Fitting a Minibinder to a Bacterial YdhG-like Protein

How can a small helical protein cover a patch of aromatic and other greasy side chains while also satisfying the lysines, arginines and backbone polar groups around it? That is the problem posed by this site on a bacterial YdhG-like domain-containing protein. All structures and effects on binding here are computed estimates, untested by experiment.

The target sequence is: MAKVQKPTDIDAYISQFHSDVQAVLREVREAIHRAAPEAEETISYQMPAFRQHGILFYFAAWKGHIGLYPPISGDKAIEKAIARYAGPKGNLQFPLDEPMPLDLIERIVRLRVKQDAEKASAKWNKKAEHSRKPRTSRSSRNPFGIARTGG

The starting binder, 64 residues long, is: MDRKEYEKYAKKFSKYLPGIEEEFEELVEDNPDLTFKQAMSILYYGLKNAGYEEAADELEELIQ

Predicted complex (target, then binder):
């Protein structure tokens, strides 16, 4: 019999923590949704994760920080900005006793979304004709969104 | 990445995290550029997040 049960979704995962940690987890979750509005939530390896074409990243709460996995690479400005948050295996650790760097987290998420889409396009379009796709962002919501928790 | 090597570790530690063999297959299929160490770090943090600290330490020793 397993000692720990897998949470069914990110709401169930968050519900296990004290209210102050829950608030931080919800802030991070909201920032992720702002940066990746098409991403789907899932639980994998018993951790919150986000997926589009594939897994974008995992995140989890620890006693003193929010962890983000796997390591982030492929953009020198972002690599420099996240260096101070580097953990023992190159993962990121955002301290709970500091303001959560939500803007930086959004930049990280946008990089992962781009990398995920490029991998999917490269795999799919290896043999196909390339064509320039217009970048249209119809998911630019006004900041007056009806509900704060609306995803 | 050597698929047999990943399957070995996923199988060895599946008793702690039911369903991880399937989750591992999805991770590798969806993220073919992950290195072996990056894939194993996900398993490591999954074990720690679930409270299996000794199992996580064992994995770390096996993969350095």
């Amino acid at each position: 019999m397993a000692k720990v049960q897998k949470p069914t979704d990110i709401d169930a995962y968050i519900s296990q923590f004290h209210s102050d940690v829950q608030a931080v987890l919800r802030e991070v979750r909201e920032a992720i949704h702002r940066a990746a509005p098409e991403a789907e939530e899932t639980i994998s390896y018993q951790m919150p994760a986000f997926r589009q074409h594939g897994i974008l990243f995992y995140f989890a709460a620890w006693k003193g920080h929010i962890g983000l996995y796997p390591p982030i690479s492929g953009d020198k400005a972002i690599e420099k900005a996240i260096a101070r948050y580097a953990g023992p295996k190159g993962n990121l650790q955002f301290p709970l006793d500091e303001p959560m760097p939500l803007d930086l987290i959004e930049r990280i998420v946008r990089l992962r979304v781009k990398q995920d889409a490029e991998k999917a396009s490269a795999k799919w379009n290896k043999k196909a004709e390339h064509s320039r796709k217009p970048r249209t962002s119809r998911s630019s919501r006004n900041p007056f969104g009806i509900a704060r928790t609306g995803g | 990445m050597d698929r047999k090597e990943y399957e070995k570790y996923a199988k060895k530690f599946s008793k702690y995290l039911p369903g991880i063999e399937e989750e591992f297959e999805e991770l590798v299929e969806d993220n073919p550029d992950l290195t072996f160490k990056q894939a194993m770090s996900i398993l490591y943090y999954g074990l720690k997040n679930a409270g299996y600290e000794e199992a996580a330490d064992e994995l770390e020793e096996l993969i350095q």

The binder meets the target mainly through its second and third helices and nearby loops. Each mutant is made from, and compared with, the best design so far, which we call the working design.

With L43F and A50E, is the binder predicted to hold the target more firmly? No, far less firmly. In its third helix, Leu43 rests against target Tyr45, and Ala50 grazes target Val4 and Gln46. The mutant has no reliable modeled placement. Both replacements add bulk and one adds charge, so crowding is plausible, but we cannot tell which is responsible.

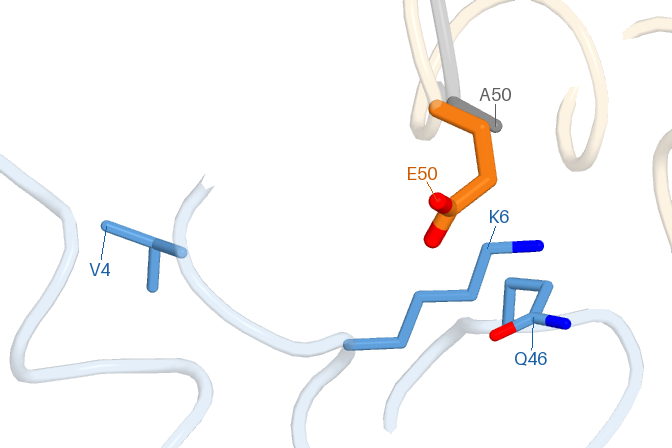
A50E near target Val4, Lys6 and Gln46, with the old side chain gray, the new one orange and target residues blue. Throughout, dashed lines are the polar contacts of just the one model drawn; a bond that most other predictions lack is treated as absent in the text.

What should we expect of P18A with E23A? Binding is predicted to be impaired. Binder Pro18, in a loop, has no consistent target contact. Glu23, in the second helix, forms a salt bridge with target Lys6, lies against target Ser44 and hydrogen-bonds to the backbone of target Tyr45. Alanine cannot supply those polar bonds, and the model no longer places the binder with confidence, though losing the proline could also contribute.

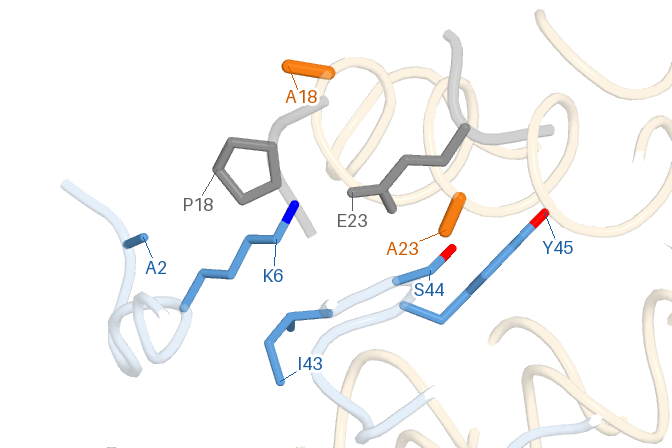
E23A and P18A, overlaid on the earlier pose, near target Lys6, Ser44 and Tyr45.

Would F24Y and N49E strengthen the grip? No, the predicted grip weakens greatly. Binder Phe24, in the second helix, only brushes target Tyr45. Asn49, in the third, hydrogen-bonds to target Tyr13 and the Gln46 backbone while touching target Met47 and Trp62. The mutant's position is uncertain. Glutamate cannot donate hydrogen bonds as an amide does, which may matter, but the added hydroxyl at position 24 is also a suspect.

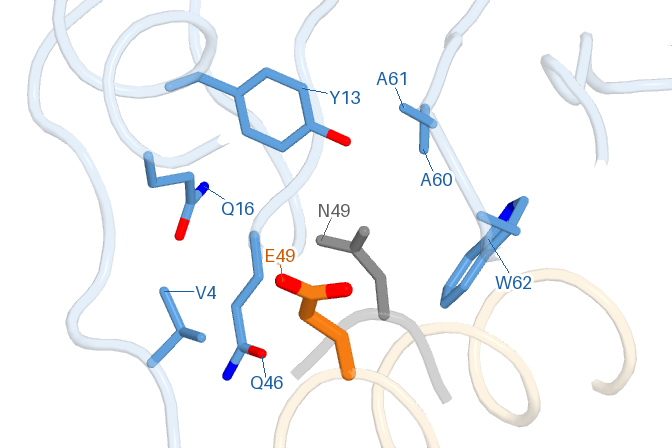
N49E beside target Tyr13, Gln46 and Trp62.

Given E26R and L43I, would the binder hold on more tightly? No, less tightly, the model predicts. Glu26, in the binder's second helix, lies at the edge of target Arg51, so arginine there could bring like charges together. Isoleucine branches nearer the backbone than Leu43 and may fit differently against target Tyr45. With no dependable arrangement of the complex, both explanations remain guesses.

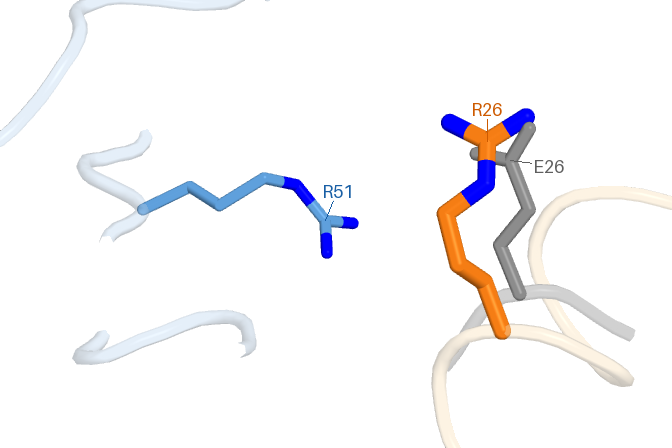
E26R near target Arg51.

How does D33L compare with the working design? Its predicted binding is weaker. Asp33, in the loop between the binder's second and third helices, makes only glancing contact with target Lys119, yet the leucine mutant cannot be placed reliably. So faint a contact explains little; perhaps aspartate supports the loop's shape or suits the positive surroundings.

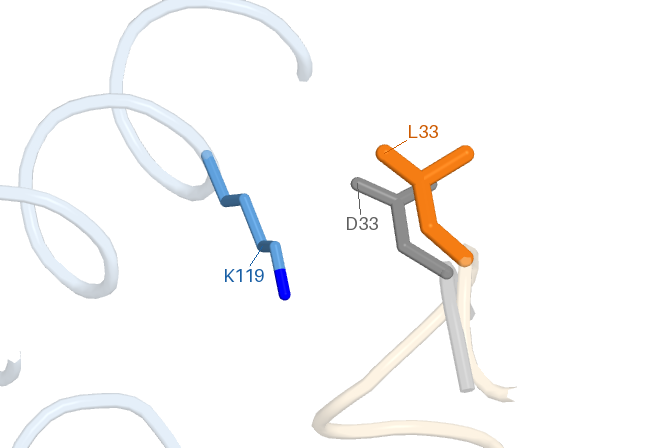
D33L, overlaid on the earlier pose, near target Lys119.

Does E23A by itself tighten the grip? No, it is predicted to loosen it, and the binding arrangement is again uncertain. With the binder's Pro18 intact, we can attribute this loss to position 23. The likely cause is removal of the carboxylate that pairs with target Lys6 and accepts a hydrogen bond from the target backbone.

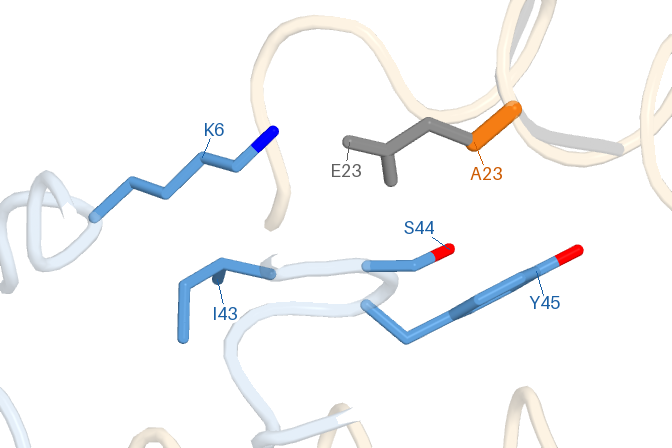
E23A alone, overlaid on the earlier pose, near target Lys6, Ser44 and Tyr45.

If we make K48F, is the target held more firmly? No, less firmly in the model. Lys48, in the binder's third helix, lies against target Trp62, and the phenylalanine mutant finds no convincing placement. Lysine offers a tryptophan both a flexible hydrocarbon chain and a positive charge that can attract the ring. A rigid phenyl group may be a poor substitute.

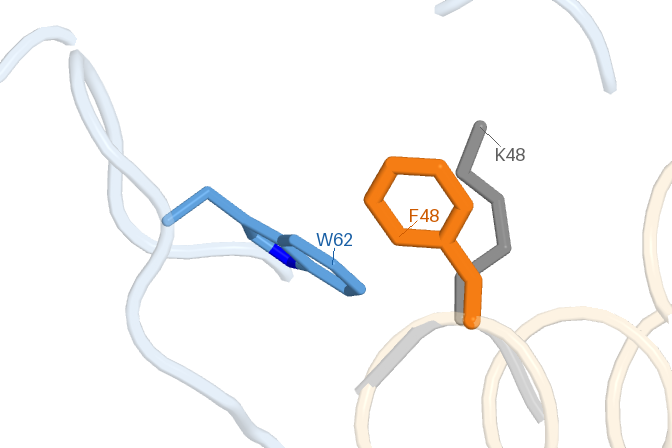
K48F beside target Trp62.

What is the forecast for N31T? Binding is expected to improve. Asn31, in the loop after the binder's second helix, skims target Ile55, Arg112 and Lys119; threonine skims just Ile55 and Arg112. That hardly explains the gain. Elsewhere, binder Ser41 and Ala50 gain backbone-directed hydrogen bonds to target Lys89 and Lys3, respectively, while binder Asn49 loses its bond to target Tyr13. The binder may simply seat differently. N31T enters the working design.

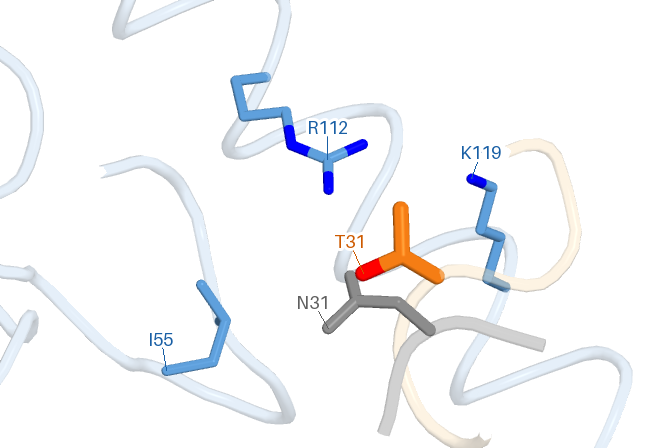
N31T near target Ile55, Arg112 and Lys119.

Would E23D strengthen binding? No, predicted binding weakens. The binder's aspartate still touches target Ser44 and Tyr45 and keeps the hydrogen bond to the latter's backbone, but the salt bridge to target Lys6 disappears. Other contacts shift too, with binder Leu27 leaving target Tyr58. Aspartate is one methylene shorter than glutamate, so, taken with the alanine result, this suggests that the position needs both charge and reach.

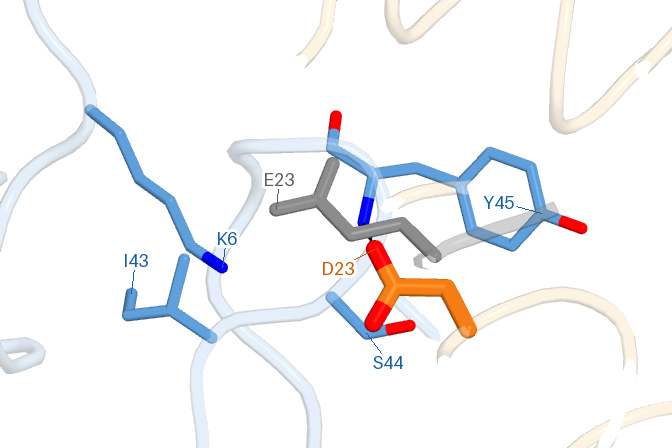
E23D near target Lys6, Ser44 and Tyr45.

Suppose we make D33G and L43Y: is the hold firmer? No, it is computed to be weaker, with no trustworthy placement. Binder Asp33 now has no regular target contact, but glycine could slacken its loop. Tyrosine may be too large where Leu43 meets target Tyr45. Every replacement of Leu43 so far has had a companion, so its own role stays unresolved.

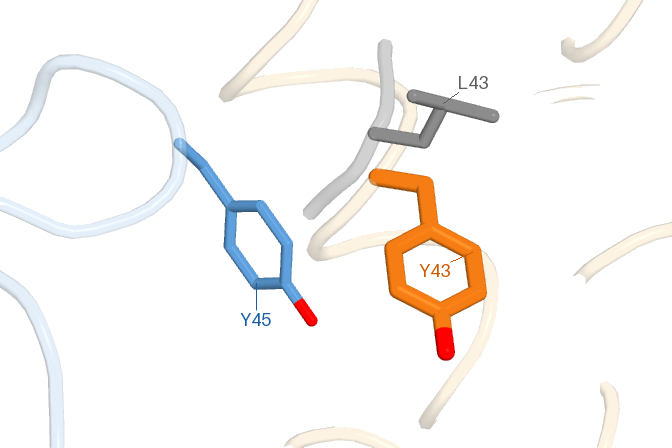
L43Y beside target Tyr45.

What do we expect from T31Y with Y52R? Predicted binding is much improved. Where Thr31 hardly reaches the target, Tyr31 lies against target Ile55, Pro70 and Arg112 and hydrogen-bonds to the backbone of Ile55 and Leu56. A ring tipped with a hydroxyl suits such a partly greasy, partly polar spot. In the loop after the binder's third helix, Arg52 gives up Tyr52's packing and backbone hydrogen bonds with target Met1 and Ala2, and stays against target Lys3 despite their like charges. The contacts point to Tyr31 as the source of the gain, but neither replacement is tested alone. Both are carried forward.

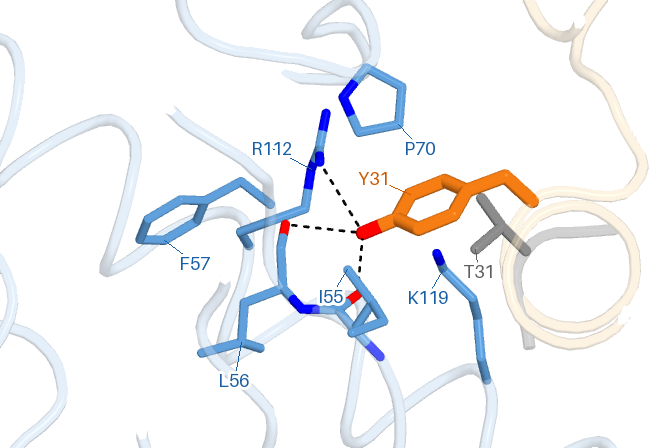
T31Y among target Ile55, Leu56, Pro70 and Arg112.

Does F24H give a stronger grip? Yes, a stronger one is predicted. Binder Phe24 now hydrogen-bonds to target Tyr45 through its backbone, whereas His24 both hydrogen-bonds to that tyrosine and packs against it. A smaller ring with polar nitrogens may suit this neighbor better, even though the binder's own Tyr45 loses its bond to target Asn91. His24 joins the working design.

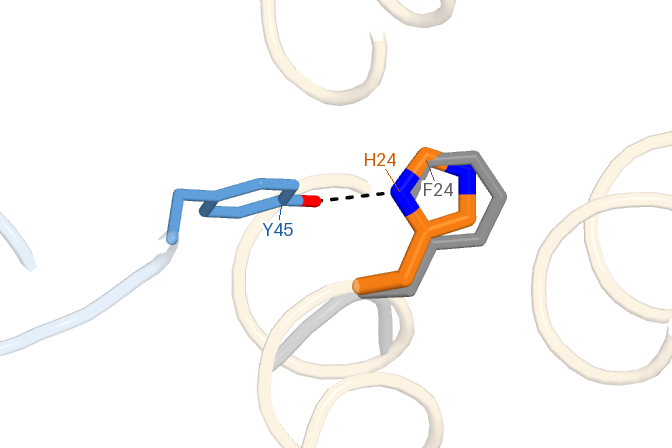
F24H beside target Tyr45.

With L17I and L34V, would the binder cling more firmly? No, far less firmly by prediction. Both sit in binder loops. Ile17 touches target Gln46 just as leucine does, but the shorter Val34 loses Leu34's contact with target Pro70. Nearby, binder Tyr31 loses a hydrogen bond to target Arg112. Shortening position 34 looks the likelier cause, though the pair cannot be separated.

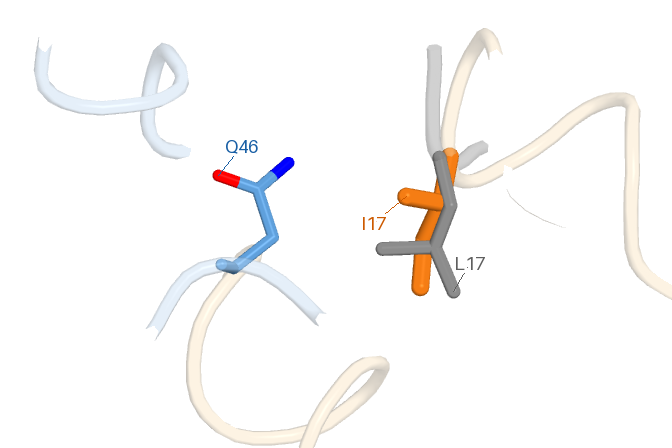
L17I beside target Gln46.

Where do L27F and G46D leave us? Binding is expected to be severely impaired. Leu27, in the binder's second helix, nestles against target Tyr45 and Tyr58, while Gly46, in the third, lightly touches target Tyr45 and Gln46. The model cannot settle on a position for this mutant. A larger ring could crowd the tyrosines, and aspartate could force a charge into space that only glycine fits; either might suffice.

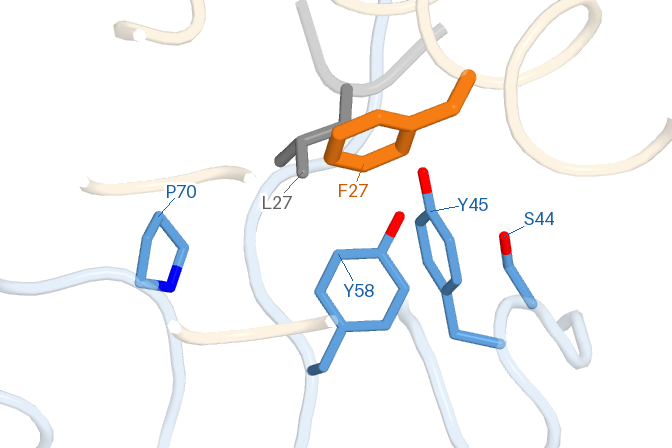
L27F among target Ser44, Tyr45, Tyr58 and Pro70.

Would K4E and I42M strengthen the hold? Yes, modeled binding strengthens. Position 4, in the binder's first helix, has no lasting target contact with either side chain. In the third helix, Met42 keeps Ile42's contacts with target Tyr45 and Tyr69, releases Pro70 and reaches Met47 and Tyr58. Binder Tyr45 regains its hydrogen bond to target Asn91, although binder Leu43 drops away from target Tyr45. Flexible methionine plausibly fits the aromatic patch better, but Glu4 might also help through charge at a distance. We keep both.

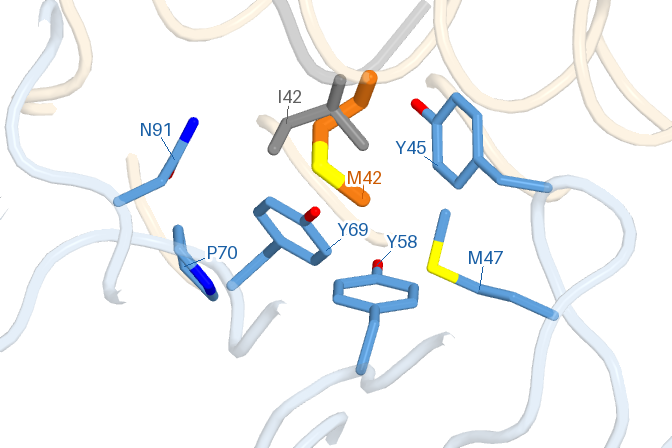
I42M among target Tyr45, Met47, Tyr58 and Tyr69.

If we choose K37R, is the binder held more firmly? No, about as firmly as before in the prediction. Lys37, in the binder's third helix, rests against target Lys89, and arginine only grazes it. The charge is unchanged, and this contact apparently matters little. The working design retains lysine.

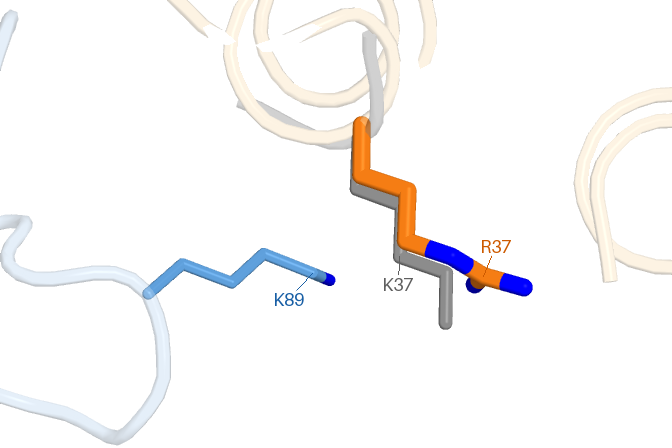
K37R near target Lys89.

What is the expected result of A50Q with E60D? Computed binding is impaired. Binder Gln50 preserves Ala50's backbone-to-backbone hydrogen bond with target Val4, and position 60, in the fourth helix, makes no persistent target contact before or after. Binder Tyr45 loses its bond to target Asn91, but the F24H mutant improves despite that same loss, so the contacts leave this result largely unexplained.

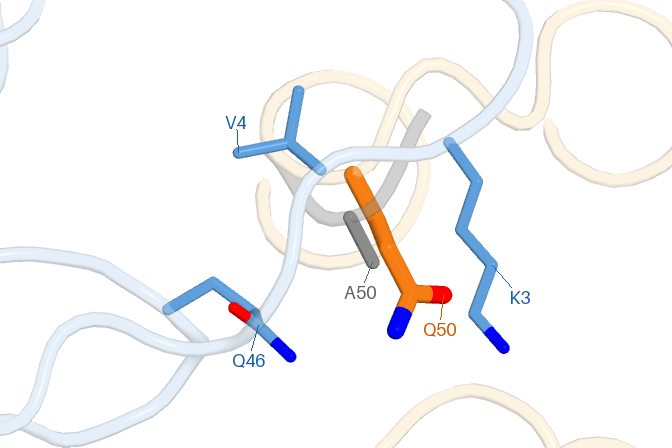
A50Q near target Lys3, Val4 and Gln46.

The best design overall therefore carries K4E, F24H, N31Y, I42M and Y52R. It has a confidently modeled interface and is predicted to bind far better than the start.

Its sequence is: MDREEYEKYAKKFSKYLPGIEEEHEELVEDYPDLTFKQAMSMLYYGLKNAGREEAADELEELIQ

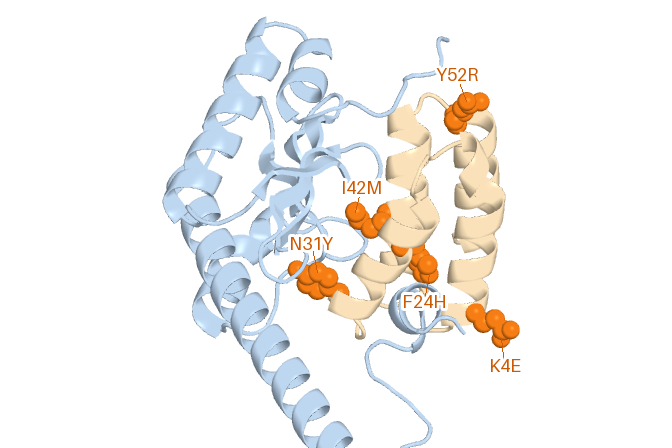
The final complex, with the target pale blue, the binder pale orange and side chains that differ from the start as orange spheres.

What, then, does this target want? The predictions favor nonpolar side chains that fit its aromatic patch without crowding it: binder Leu27 against target Tyr45 and Tyr58, Met42 against those rings plus Met47 and Tyr69, and Leu34 reaching Pro70. They favor tyrosine at binder position 31, combining packing with hydrogen bonds to the backbone of target Ile55 and Leu56. Support for these choices comes from paired replacements and their contacts. Binder Tyr45, never varied, covers target Met47, Trp62 and Tyr69 and bonds to Asn91, with binder Asn49 also touching Trp62.

Single replacements give firmer guidance: the predictions favor glutamate at binder position 23, long enough to reach target Lys6, lysine at 48 against target Trp62, and histidine over phenylalanine at 24, although His24 is not among the final model's main contacts. Binder Glu26 and Glu29 add salt bridges to target Arg51 and Lys123.

The predictions disfavor shortening or neutralizing binder Glu23, putting leucine in place of Asp33, and putting phenylalanine at 48. More tentatively, they caution against shortening Leu34, enlarging Leu27, Leu43 or Ala50, adding negative charge at 46 or 49, and reversing the charge at 26.